Biochemist: The target is a MORN repeat protein from Pseudomonadota: MKQNGIITNSETTTYYKNGKIHREDGPAIEWINGNKHWLLSDRLHRTDGPAIDLVETELGTVKKWSINGKYHREDGPAVEFGNGYKEWWIDGEQITEEEFNQIQESKQA

The starting minibinder is: MRLVERIFTEANLDFPEEAYDEGRPLSASTKSRLILMQGQLPGPALSISEMLRRVVELYREARRRRAR

Structural biologist: Every structure and change in binding here is computed, not measured.

Biochemist: Take A45P with I48P. Binder loop residue A45 rests on target Y71, and I48, in helix 4, on target D42. Should this variant bind worse?

Structural biologist: Yes, far worse by prediction, with no reliable bound structure. Proline restricts the backbone and lacks an amide hydrogen, so it may disrupt the loop, the helix or both.

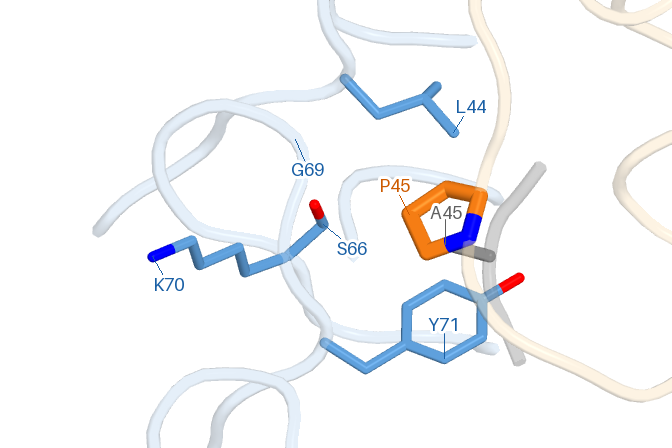
A45P near target G69, K70 and Y71, with the old side chain gray, the new one orange and target residues blue. Dashes in these pictures mark polar contacts in a single prediction; the text follows the consensus of the predictions, so the two can differ.

Biochemist: Would K31A with Q38Y improve the binder? Both are in helix 3. K31 hydrogen-bonds to the target's G19 backbone, touches I21 and forms a salt bridge with D42; Q38's backbone bonds to target K64.

Structural biologist: Probably not; it looks far worse, and the model cannot place it confidently. Alanine cannot make lysine's polar contacts, though the bulky tyrosine could also be responsible.

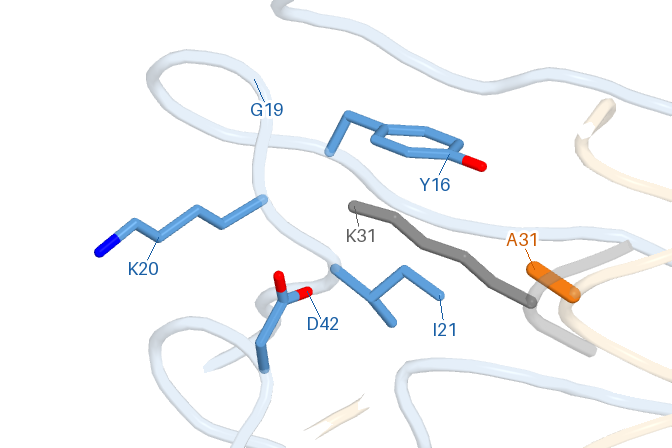
K31A near target G19, I21 and D42.

Biochemist: Does K31L with L41Q impair binding? It replaces that same lysine, plus a loop leucine whose backbone bonds to target K64.

Structural biologist: Yes, predicted binding falls sharply, leaving no trustworthy pose. Leucine offers no polar group at 31, while glutamine might alter how the loop sits. Their effects can't be separated.

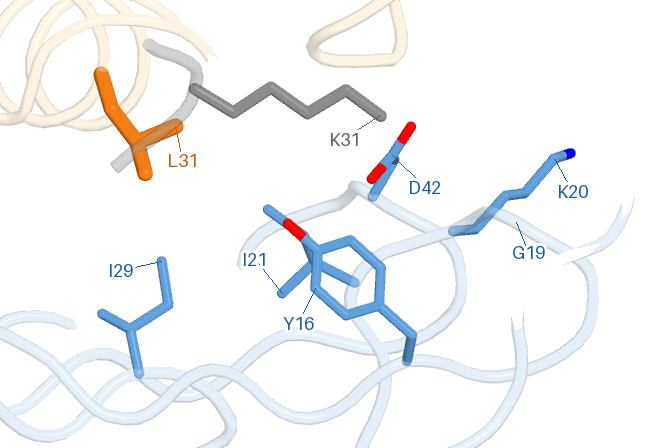
K31L near target Y16, I21 and D42.

Biochemist: Do K31I, G43N and P44F leave binding intact? Besides the lysine, they replace G43, which grazes target Y71, E87 and W89, and P44, which lies against W89.

Structural biologist: No, the prediction is far worse, with no convincing complex. Position 31 again turns nonpolar, but replacing an adjacent glycine and proline could also reshape the loop.

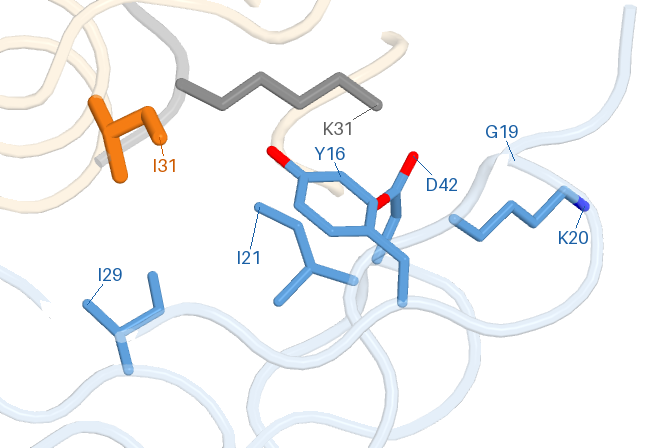
K31I near target G19, I21 and D42.

Biochemist: Is L3Q with A45I expected to weaken binding? L3, in helix 1, only brushes target E58, and A45 sits on Y71.

Structural biologist: No, it should bind about the same. Q3 makes no lasting contact, while I45 reaches target L44, G69 and K70 as well as Y71. Binder L36 gains contact with target H37, but Q38 loses its backbone bond to K64. Position 45 seems to have room to spare, with no net benefit here. The starting sequence remains the working design.

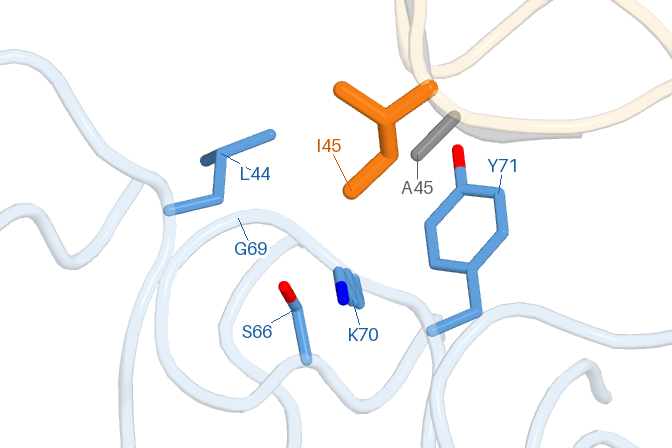
A45I near target L44, G69, K70 and Y71.

Biochemist: Would A28S, L36A and G39L help? Along helix 3, A28 touches target I7 and Y16, with a backbone hydrogen bond to Y16. L36 leans on W31 and L54, and G39 skims I52, L54, V62, K64 and F81.

Structural biologist: Probably not; it looks much worse, with no dependable pose. Alanine at 36 would give up hydrophobic contact, and leucine may not fit where glycine lies so close to the target. No substitution is isolated, though.

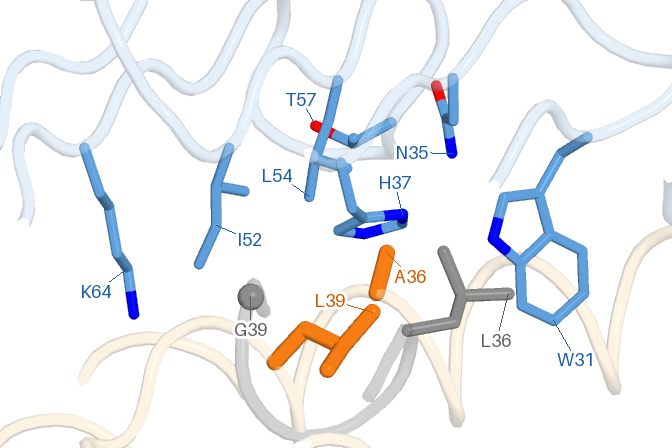
G39L and L36A near target W31, I52, L54 and K64.

Biochemist: Does Q38V with A45I harm binding? The original residues provide a backbone bond to target K64 and contact with Y71, respectively.

Structural biologist: Yes, severely in the model, which finds no clear binding mode. A45I was tolerated earlier, so suspicion falls on Q38V. Valine keeps the backbone groups, but its branched side chain suits helices poorly and might distort the end of helix 3.

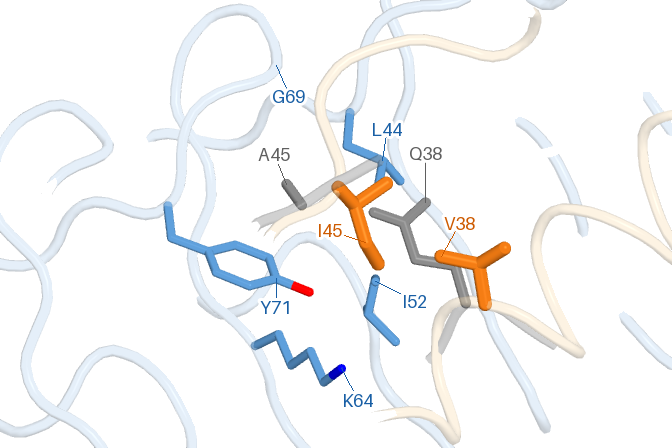
A45I and Q38V near target L44, K64 and Y71.

Biochemist: Does binding survive L3Q with G43Q? L3 only just reaches target E58, and G43 lightly touches Y71, E87 and W89.

Structural biologist: No, it is predicted to be far weaker, without a credible pose. Since L3Q was tolerated before, G43Q is the likelier cause. Such faint contacts don't explain it; perhaps the loop needs glycine's backbone freedom or small size.

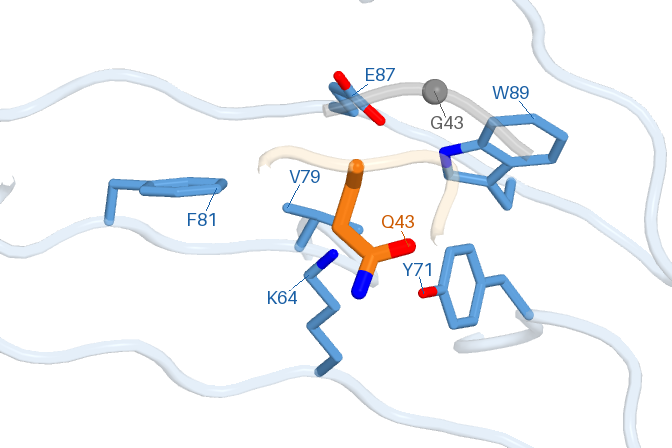
G43Q, laid onto the earlier design's pose, near target Y71, E87 and W89.

Biochemist: Should A28L, I35A and A45G bind worse than the working design? A28 meets target I7 and Y16, I35 in helix 3 covers I29, H37 and L39, and A45 meets Y71.

Structural biologist: Yes, far worse by prediction, and its placement is uncertain. Trimming 35 and 45 probably removes useful packing, while leucine may crowd position 28. Any of these could contribute.

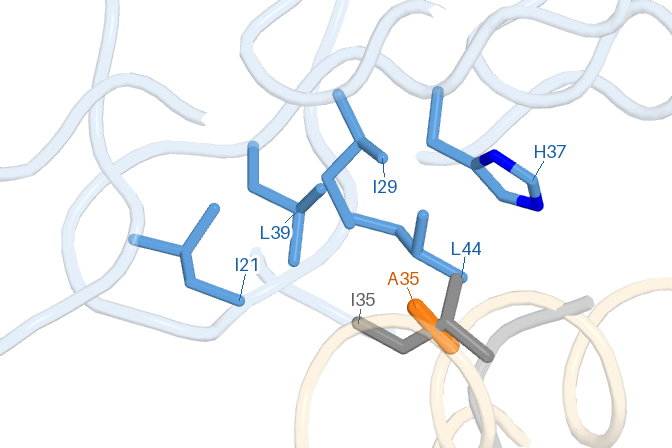
I35A near target I29, H37 and L39.

Biochemist: Would S32A with P42R make a better binder? S32, in helix 3, sits against target I29 and W31; loop residue P42 has no consistent target contact.

Structural biologist: Probably, yes; predicted binding improves. A32 keeps both contacts, and alanine suits a helix facing hydrophobic residues. R42 lies against target F81 and Y85, hydrogen-bonds to Y85 and forms a salt bridge with E87. Either substitution could supply the gain, and both enter the working design.

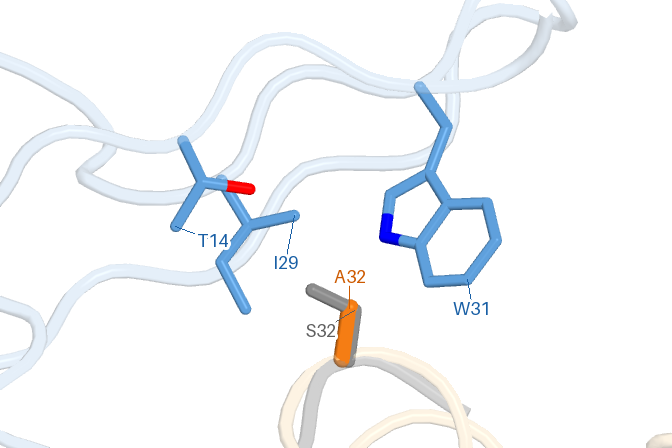
S32A near target I29 and W31.

Biochemist: Does G43A with A45V impair binding? G43 now grazes target Y71 and W89, and A45 still rests on Y71.

Structural biologist: Yes, the computed loss is large, and no pose is reliable. The larger isoleucine fitted at 45, so I suspect G43A. Even a methyl group may disturb this loop.

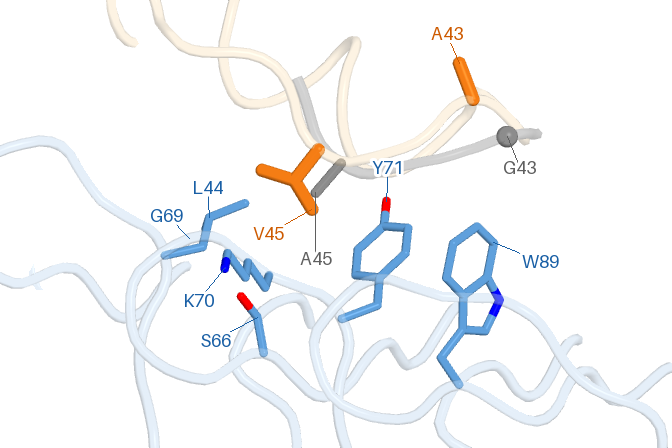
A45V and G43A near target G69, Y71 and W89.

Biochemist: Do A28M and G43W preserve binding? In the working design A28 touches target Y16, and G43 has only its glancing contacts with Y71 and W89.

Structural biologist: No, the variant should bind far worse, and the model doesn't settle on a complex. Both add considerable bulk close to the target. Losing the glycine may be enough, so this says little about methionine itself.

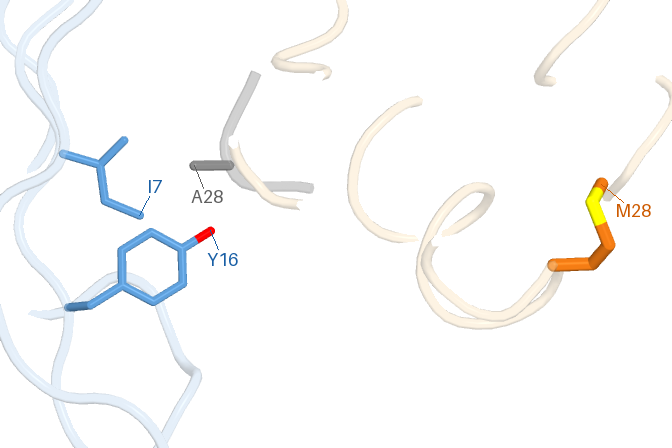
A28M, laid onto the earlier design's pose, near target I7 and Y16.

Biochemist: Should I35F with A45V weaken binding? I35 lies on target I29, H37 and L39, and A45 on Y71.

Structural biologist: No, the prediction is about level with the working design. F35 keeps those neighbours, adds target I21 and L44, and makes a backbone hydrogen bond to H37. V45 adds G69 and K70. The extra contacts bring no evident gain, so neither is kept. Valine's tolerance here does strengthen the case against G43A.

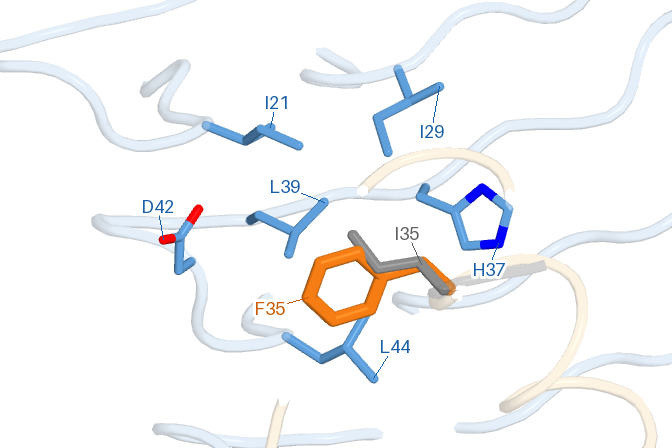
I35F near target I21, I29, H37, L39 and L44.

Biochemist: Would L36R, R42N and I48F be an improvement? L36 contacts target W31 and L54, R42 engages F81, Y85 and E87, and I48 touches D42.

Structural biologist: Probably not; it looks far worse and cannot be positioned with confidence. Arginine brings charge to a hydrophobic patch, and asparagine lacks the reach and charge of R42. Phenylalanine's share is unknown.

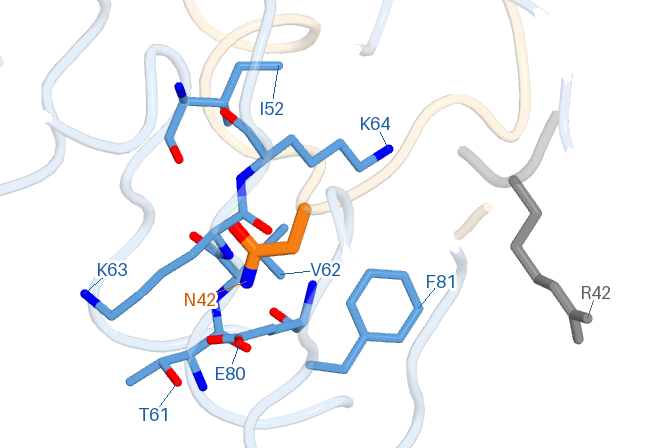
R42N, laid onto the earlier design's pose, near target V62, K64 and F81.

Biochemist: Does A28T with K31E impair binding? A28 touches target Y16, while K31 contacts G19 and I21 and pairs with D42.

Structural biologist: No, it improves predicted binding. T28 nestles against target I7, T14 and Y16 and hydrogen-bonds to Y16. E31 also bonds to Y16, keeps I21 and forms a salt bridge with target K2. Binder I35 and R42 lose their packing against L39 and Y85, respectively. Position 31 evidently need not be positive; having a polar partner may matter more. The pair shares the credit and joins the working design.

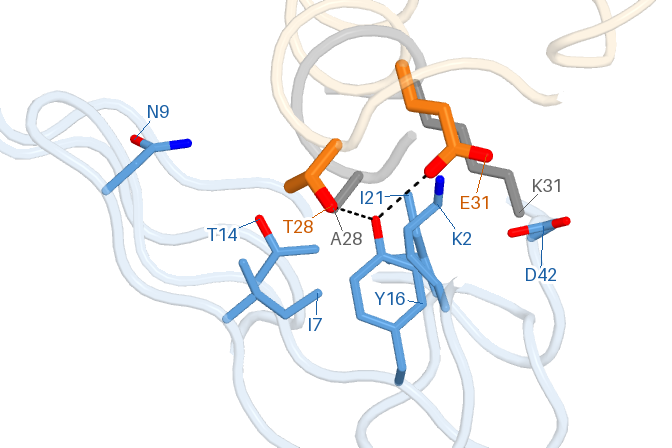
K31E and A28T near target K2, I7, T14, Y16 and I21.

Biochemist: Do P16L, L36Y and R68Q leave binding intact? P16, in helix 2, and R68, at the binder's end, have no stable target contacts. L36 rests on target W31 and L54.

Structural biologist: Yes, and predicted binding improves greatly. Y36 keeps the same partners, while L16 and Q68 make no steady contact. Binder R42 regains its packing on target Y85, and binder S29 loses a hydrogen bond to target N9. These contacts don't explain so large a gain. Tyrosine's ring may cover the patch better, or replacing proline may steady helix 2. All three are kept.

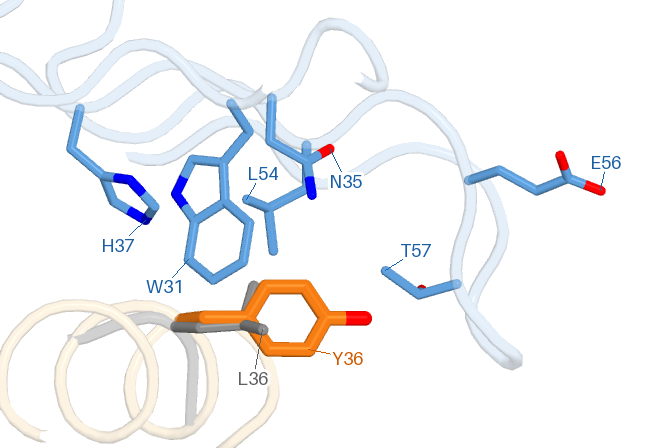
L36Y near target W31 and L54.

Biochemist: Which design is best overall?

Structural biologist: That one, predicted to bind far better than the start, with a confidently modelled interface. It carries P16L, A28T, K31E, S32A, L36Y, P42R and R68Q: MRLVERIFTEANLDFLEEAYDEGRPLSTSTEARLIYMQGQLRGPALSISEMLRRVVELYREARRRRAQ

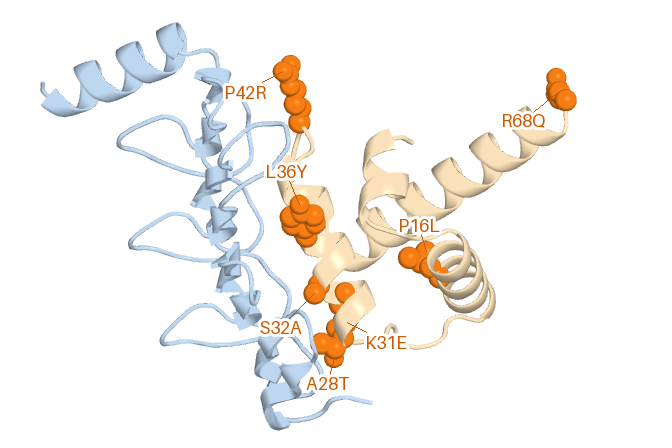
The final complex, with the target pale blue, the binder pale orange and side chains that differ from the start as orange spheres.

Biochemist: What does this target want from a binder?

Structural biologist: The predictions favor helix 3 lying across the target's strands. At binder position 28 they favor a compact residue such as threonine, and at 31 a long polar one such as glutamate, both hydrogen-bonding to target Y16. Next come a small residue at 32 against W31, a large hydrophobic one at 35 over I29 and H37, and tyrosine at 36 on W31 and L54.

The backbone at binder positions 38, 39 and 41 holds target K64. In the loop, the favored arrangement has R42 on target Y85, glycine at 43, P44 on W89, and alanine, valine or isoleucine at 45 on Y71. Around the edges, binder R6 and R33 pair with target E58 and E11, Q40 touches T57 and L59, and I48 touches D42.

The predictions argue most consistently against replacing G43. They also disfavor valine at 38 and, less certainly, nonpolar residues at 31, long ones at 28, alanine at 35 or 36, arginine at 36, bulk at 39, and proline at 45 or 48. Every substitution came with others, so these preferences remain inferences.